Client: The site I'm interested in features a tryptophan, on a helix rich in acidic residues. The target is a TusA-related sulfurtransferase: MITMSESISPDETVDSRGAACPGPLMDLIGKVQDADPGTVIELQTSDSGSKGDVPEWIDEAGHELLDTVEHDDYWSIYVEKTD

My starting design is a minibinder of 94 residues: SREAKIRRYLRELGFVVRMVRRLAPGVSPESARRVRALLNEMKRLVENYRPGDAGRILRIIRRMQRIVSKESGKSAEGILKWLKYGADVAELLL

Folding the sequences together gives this model.
């Protein structure tokens, strides 16, 4: 049985670990604004506030949340720009 | 569709209002009061959006940018980042 742990291969990775809110989300927004539709972006954040706010923004902006992966000391949030 | 995009842009602007409101207490009391009043006006325009309101929303955002640009600190920096994003979105509504 194959696990899905490596099913997402991002086109870009944004490392915002160590930054406090709103830094990680603003970093993601900037990357998404510059990306073409269909681009998969991984945001890495260790900030729990940002971990909560990022999925909310993705939904409001109409992009697709692909997965949130919890690591020992940070989260990876994968988003696909839809438009 | 253009209508669907407009709805998304309005949701993004609503998100900006919420985030700036959360950060506003971190600036000076006078600036916070002025920003909150402008956020209330922006919220009303977003919630009751009519064609032509995009310019009004953009002017409100720029006014808040002017107020907060005189502040320093992490809250002010965060507000300015949100307001830049909000202005970009409002321009797409024009």
């Amino acid at each position: 049985m194959i696990t899905m742990s490596e099913s997402i291969s991002p086109d870009e990775t944004v490392d915002s670990r160590g930054a406090a809110c709103p830094g990680p989300l603003m970093d993601l927004i900037g990357k998404v604004q510059d990306a073409d539709p269909g681009t998969v972006i991984e945001l890495q954040t260790s900030d729990s506030g940002s971990k909560g706010d990022v999925p909310e923004w993705i939904d409001e902006a109409g992009h697709e949340l692909l997965d949130t992966v919890e690591h020992d000391d940070y989260w990876s949030i994968y988003v696909e720009k839809t438009d | 569709s253009r209508e669907a995009k407009i709805r998304r842009y309005l949701r993004e602007l609503g998100f900006v209002v919420r985030m700036v409101r959360r950060l506003a207490p971190g600036v000076s009391p006078e600036s916070a009061r002025r920003v909150r009043a402008l956020l209330n006006e922006m919220k009303r325009l977003v919630e009751n959006y009519r064609p032509g309101d995009a310019g009004r929303i953009l002017r409100i955002i720029r006014r808040m940018q002017r107020i907060v640009s005189k502040e320093s600190g992490k809250s002010a920096e965060g507000i300015l980042k949100w307001l830049k994003y909000g202005a970009d979105v409002a321009e797409l509504l024009l």

How do the two meet?

Consultant: The structures and binding effects here are all a model's predictions, not measurements. On the binder's fourth helix, Tyr85 hydrogen-bonds to that tryptophan, target Trp57, while Lys81 and Trp82 rest against target Met26. On the binder's first helix, Phe15 lies against target Leu25, Glu56 and Trp57, and Arg8, Arg11, Arg18 and Arg22 meet the target's acidic residues.

Client: Would mutating the binder with Leu92Arg hurt its grip on the target?

Consultant: No, it is predicted to improve it. Leu92, on the fourth helix, has no lasting contact with the target, whereas the longer arginine just grazes target Gln33. A polar side chain may suit this edge better, though so faint a contact explains little. The variant becomes the parent sequence, the design that the next round builds on and is compared with.

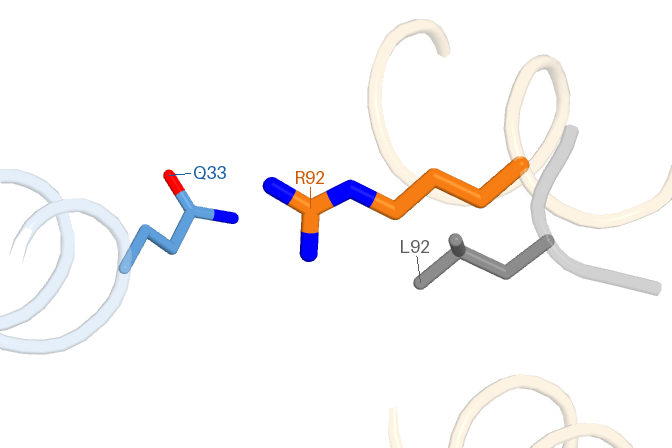
Leu92Arg near target Gln33, with the old side chain in gray, the new one in orange and the target's residues in blue. Dashes in these pictures mark polar contacts in a single prediction; only those that persist from model to model count as bonds in the text.

Client: Are Glu71Asp and Trp82Phe together likely to make the binder stickier?

Consultant: Yes, stickier in the prediction, and both are carried forward. Binder position 71 is in a loop and makes no steady target contact with either acid. At 82, phenylalanine keeps the packing against target Pro22, Leu25 and Met26 but gives up Ile29. Binder Arg11 also gains a salt bridge to target Glu60. The smaller ring may fit this nonpolar patch more comfortably, but neither mutation can be credited alone.

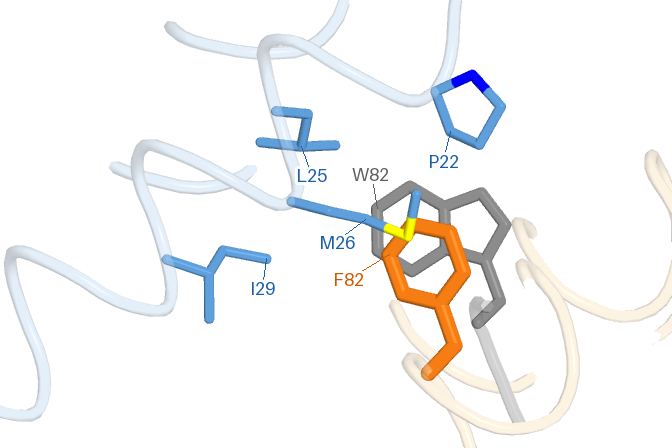
Trp82Phe with target Pro22, Leu25, Met26 and Ile29.

Client: Should I worry that Arg18Pro might wreck binding?

Consultant: Yes, binding is predicted to worsen, so Arg18 stays. From the first helix it forms salt bridges with target Glu56 and Glu60, and proline loses both. Proline also lacks the backbone hydrogen-bond donor that a helix relies on. The binder shifts, bringing its Val16, Met19 and Val20 onto the target while its Arg8, Phe15 and Phe82 each lose a contact, apparently a poor exchange.

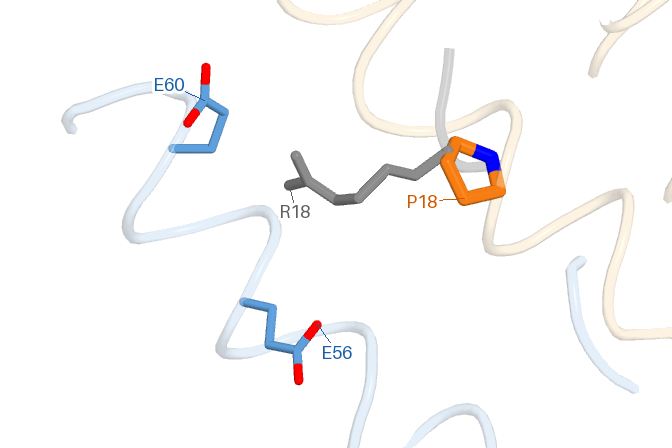
Arg18Pro with target Glu56 and Glu60.

Client: Should I expect Arg11Lys to boost binding?

Consultant: No, expect a decline. Lysine at this first-helix position still leans on target Glu60, but the salt bridge disappears. The charge is unchanged, so arginine's longer reach and broad, hydrogen-bonding tip probably make the difference. The parent sequence keeps Arg11.

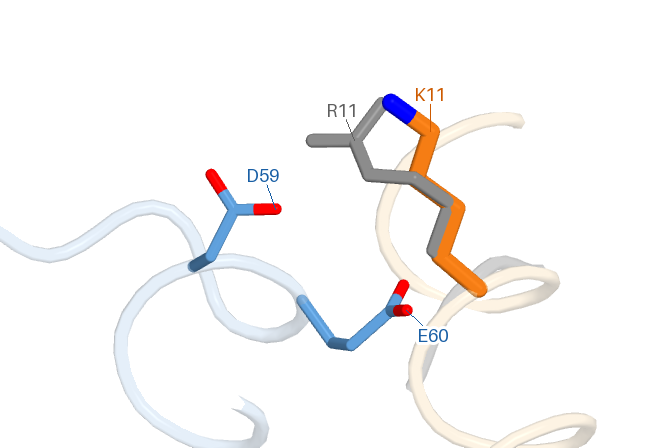
Arg11Lys with target Asp59 and Glu60.

Client: Does Phe15Ser weaken or strengthen binding?

Consultant: It weakens predicted binding greatly, and is dropped. The phenyl ring spreads across target Leu25, Glu56, Trp57 and Glu60, whereas serine offers just a hydrogen bond to Glu60. Binder Met19 picks up target Leu25, and binder Arg11 loses its salt bridge. A small polar group seems unable to replace that much nonpolar packing.

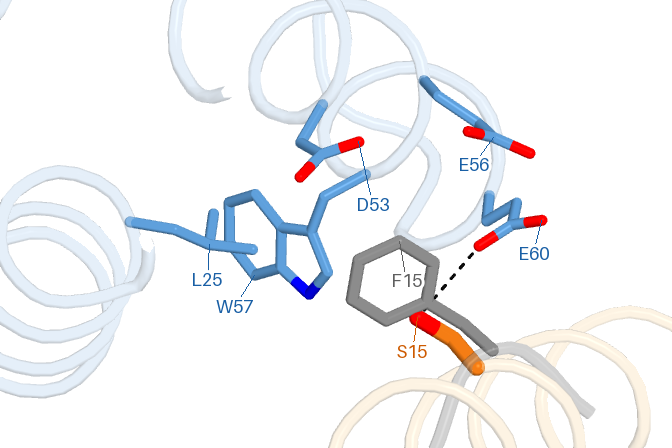
Phe15Ser with target Leu25, Asp53, Glu56, Trp57 and Glu60.

Client: Is it correct to say that Arg8Lys outperforms the parent sequence?

Consultant: No, it is predicted to underperform, so Arg8 remains. In the parent sequence this residue, early in the first helix, rests on target Ala61, and lysine does the same. The contacts don't explain the difference.

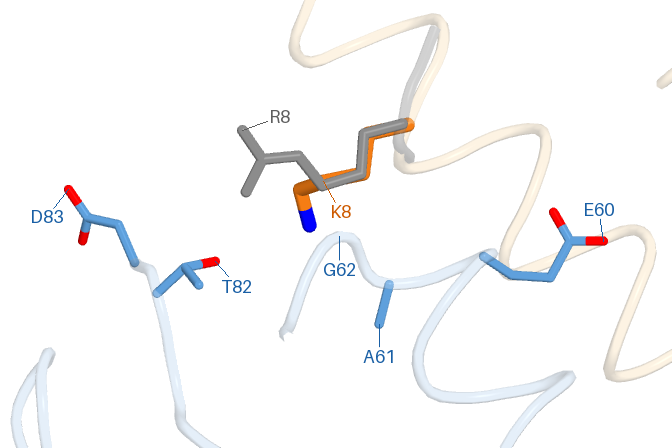
Arg8Lys with target Glu60, Ala61, Gly62 and Asp83.

Client: Would Arg8Trp combined with Glu12Leu hurt the binder's grip?

Consultant: Yes, the pair is expected to weaken binding. Both first-helix positions keep touching target Ala61, with the tryptophan adding target Gly62 and the leucine adding target Glu60. Meanwhile binder Arg11 stops packing against Glu60. The new hydrophobic contacts may come at that arginine's expense, though this round can't separate the two mutations. Neither is kept.

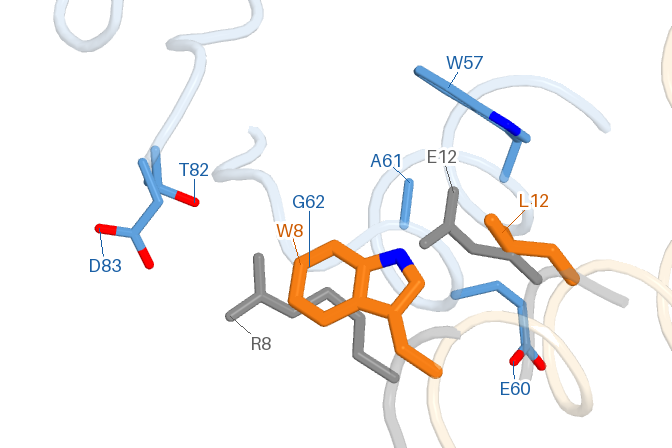
Arg8Trp and Glu12Leu with target Trp57, Glu60, Ala61, Gly62 and Asp83.

Client: Is Tyr85Phe likely to make the binder stickier?

Consultant: No, it is modelled as far less sticky. Removing the hydroxyl removes the hydrogen bond to target Trp57. The ring also loses its packing there, and now lies against target Ile29 and Gln33, while binder Arg11 loses its salt bridge to target Glu60. I infer that the hydroxyl holds the ring in place beside the tryptophan. Tyr85 stays.

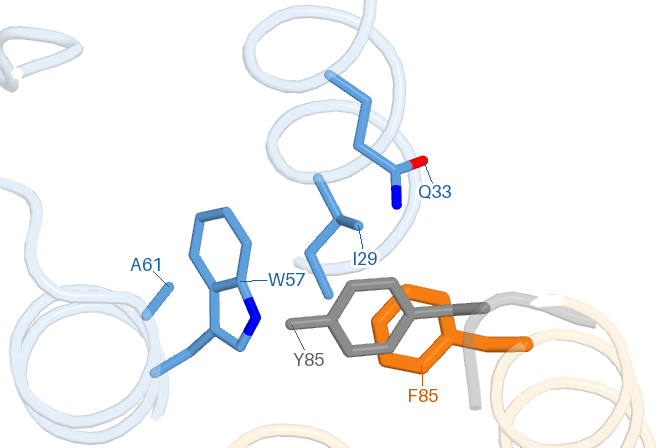
Tyr85Phe with target Ile29, Gln33, Trp57 and Ala61.

Client: Is there reason to worry that Glu12Phe might wreck binding?

Consultant: Yes, binding is predicted to worsen sharply, and Glu12 is retained. The glutamate sits against target Ala61, but with phenylalanine the binder can't be placed reliably, so there are no new contacts to interpret. A rigid, bulky ring may simply lack room there.

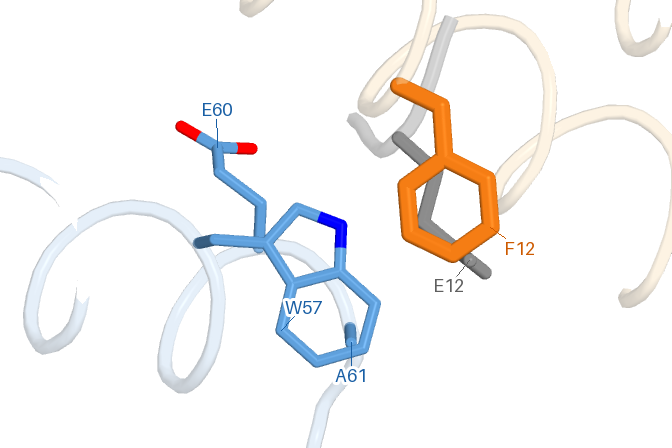
Glu12Phe with target Trp57, Glu60 and Ala61.

Client: Should I expect a boost from Lys74Glu?

Consultant: No, expect essentially no change. This fourth-helix position has no persistent contact with the target before or after, which is probably why reversing its charge matters so little. The parent sequence keeps Lys74.

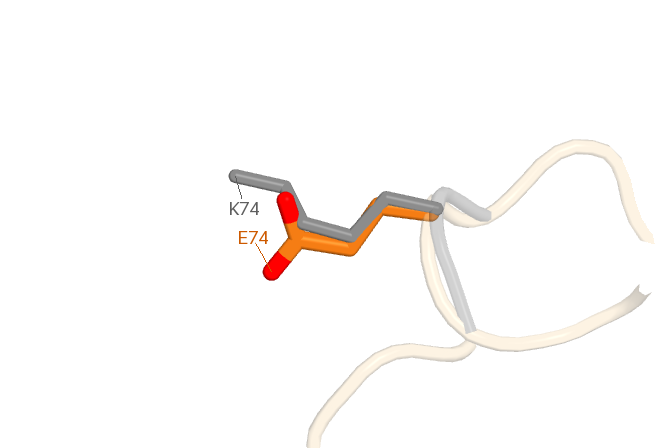
Lys74Glu, with the old binder laid onto the new pose and no target residue near enough to draw.

Client: Does Phe15Ile weaken or strengthen binding?

Consultant: It weakens it severely in the prediction, so Phe15 stays. Where the ring covers target Leu25, Glu56, Trp57 and Glu60, the isoleucine variant yields no trustworthy bound arrangement. Together with the serine result, this suggests that the position needs a broad, flat side chain as well as a nonpolar one.

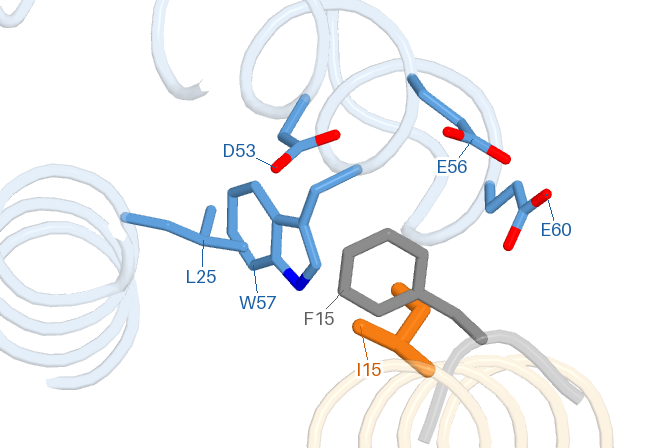
Phe15Ile with target Leu25, Asp53, Glu56, Trp57 and Glu60.

Client: Is it fair to say that Gly78Tyr outperforms the parent sequence?

Consultant: Yes, it is computed to outperform it. Glycine, on the fourth helix, has no side chain to offer, whereas tyrosine reaches target Pro22, Gly23 and Met26. Aromatic rings pack well against proline and methionine, so the gain plausibly comes from extending the patch that binder Phe82 already covers. Tyr78 joins the parent sequence.

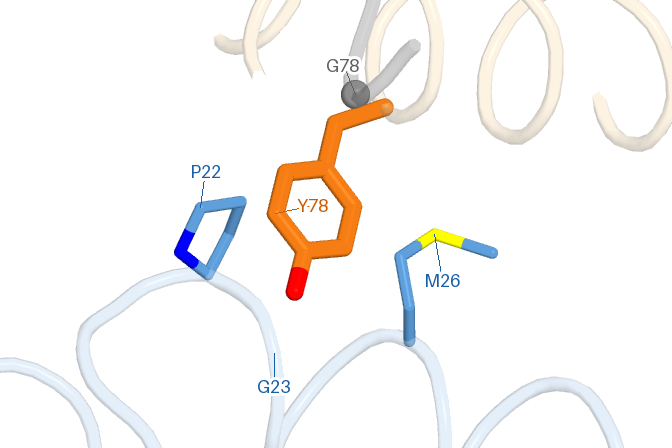
Gly78Tyr with target Pro22, Gly23 and Met26.

Client: With Tyr78 in place, would Arg11Lys hurt the binder's grip?

Consultant: Yes, predicted binding weakens again. As before, lysine touches target Glu60 without forming arginine's salt bridge. The added packing on the fourth helix doesn't appear to make that pairing dispensable, and Arg11 remains.

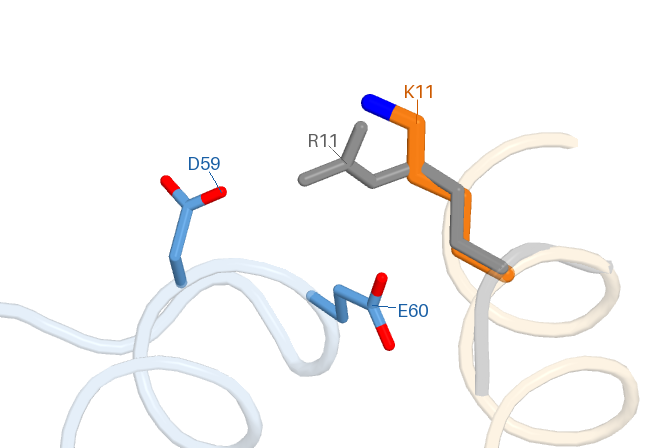
Arg11Lys beside target Asp59 and Glu60.

Client: Is Gly86Ala likely to make the binder stickier?

Consultant: Yes, it is predicted to be stickier, and Ala86 is carried forward. Neither residue makes a steady target contact, so the interface gives no direct explanation. Alanine favors a helix more than glycine does, and it may steady the fourth helix next to binder Tyr85.

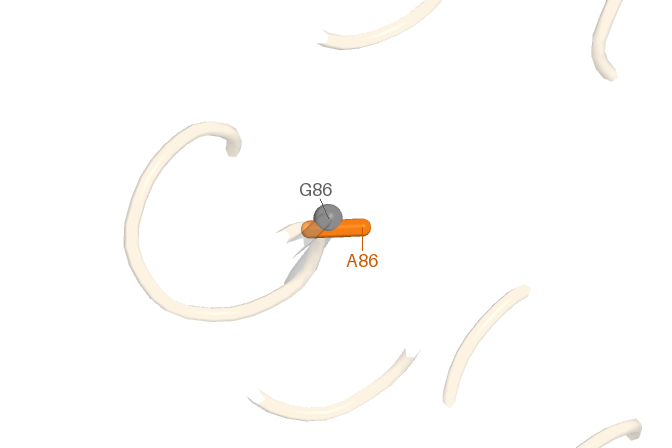
Gly86Ala, with no target residue near enough to draw.

Client: Should I be worried about Arg18Lys together with Phe82Ile?

Consultant: Yes, binding is predicted to become much worse. Lysine at 18 keeps the salt bridge to target Glu56 but not to Glu60. Isoleucine at 82 holds target Met26 but lets go of Pro22 and Leu25. Although binder Met19 now reaches target Pro22, binder Lys81 comes off target Met26, and binder Arg11 loses a hydrogen bond to the backbone of target Asp59. Both helices give up contacts, so either mutation or both could be responsible. Neither is kept.

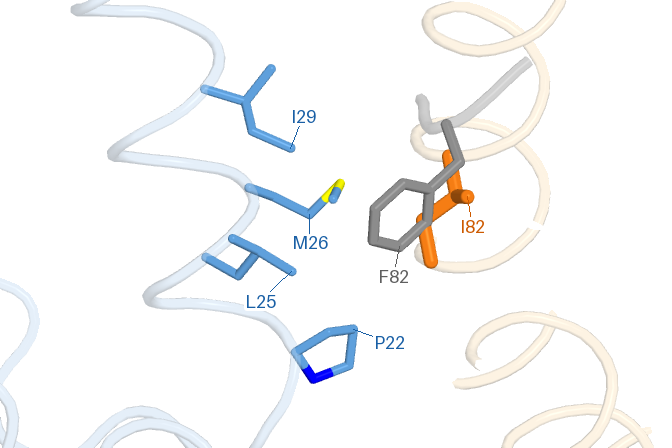
Phe82Ile with target Pro22, Leu25, Met26 and Ile29.

Client: Should I expect Phe15Tyr to boost binding?

Consultant: No, expect a steep decline. The ring still meets target Leu25, Glu56 and Trp57, but no longer Glu60. Binder Arg11 moves its hydrogen bond from the backbone of target Asp59 to that of Glu60. These are modest changes for so large a drop; perhaps the added hydroxyl is hard to accommodate in a snug spot. Phe15 stays.

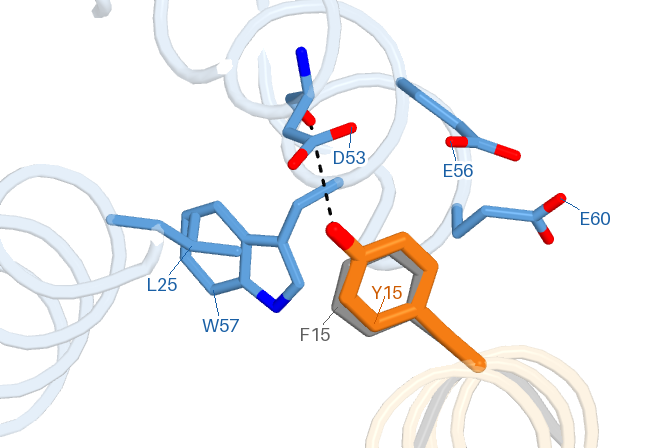
Phe15Tyr with target Leu25, Asp53, Glu56, Trp57 and Glu60.

Client: Which design comes out best overall?

Consultant: The one carrying Glu71Asp, Gly78Tyr, Trp82Phe, Gly86Ala and Leu92Arg. It is predicted to bind far better than the starting design, with a confidently modelled interface. Its sequence is: SREAKIRRYLRELGFVVRMVRRLAPGVSPESARRVRALLNEMKRLVENYRPGDAGRILRIIRRMQRIVSKDSGKSAEYILKFLKYAADVAERLL

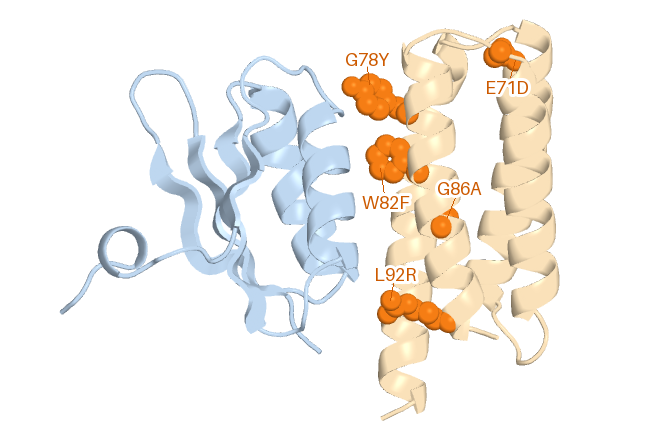
The final complex, with the target in pale blue, the binder in pale orange and the side chains that differ from the start as orange spheres.

Client: So what does this target want from a binder?

Consultant: The predictions favor well-fitted aromatic rings flanked by arginines. Around target Trp57, they favor phenylalanine at binder position 15, where serine, isoleucine and tyrosine all fare much worse, and tyrosine at 85, with its hydrogen-bonding hydroxyl. Over target Pro22 and Met26, they favor tyrosine at binder position 78 and probably phenylalanine at 82, although 82 only ever changes alongside another position.

Facing the target's acidic helix, the best model pairs binder Arg11 with target Asp59 and Glu60, binder Arg18 with target Glu56 and Glu60, and the untested binder Arg22 with target Asp53. Arginine is also preferred at binder positions 8 and 92, and alanine over glycine at 86, possibly for helix stability.

The predictions argue against proline within the first helix, against bulky hydrophobic residues around binder positions 8 and 12, and against assuming that similar side chains are interchangeable. At this interface, swapping arginine for lysine, or adding or removing a single hydroxyl, can be enough to lower predicted binding.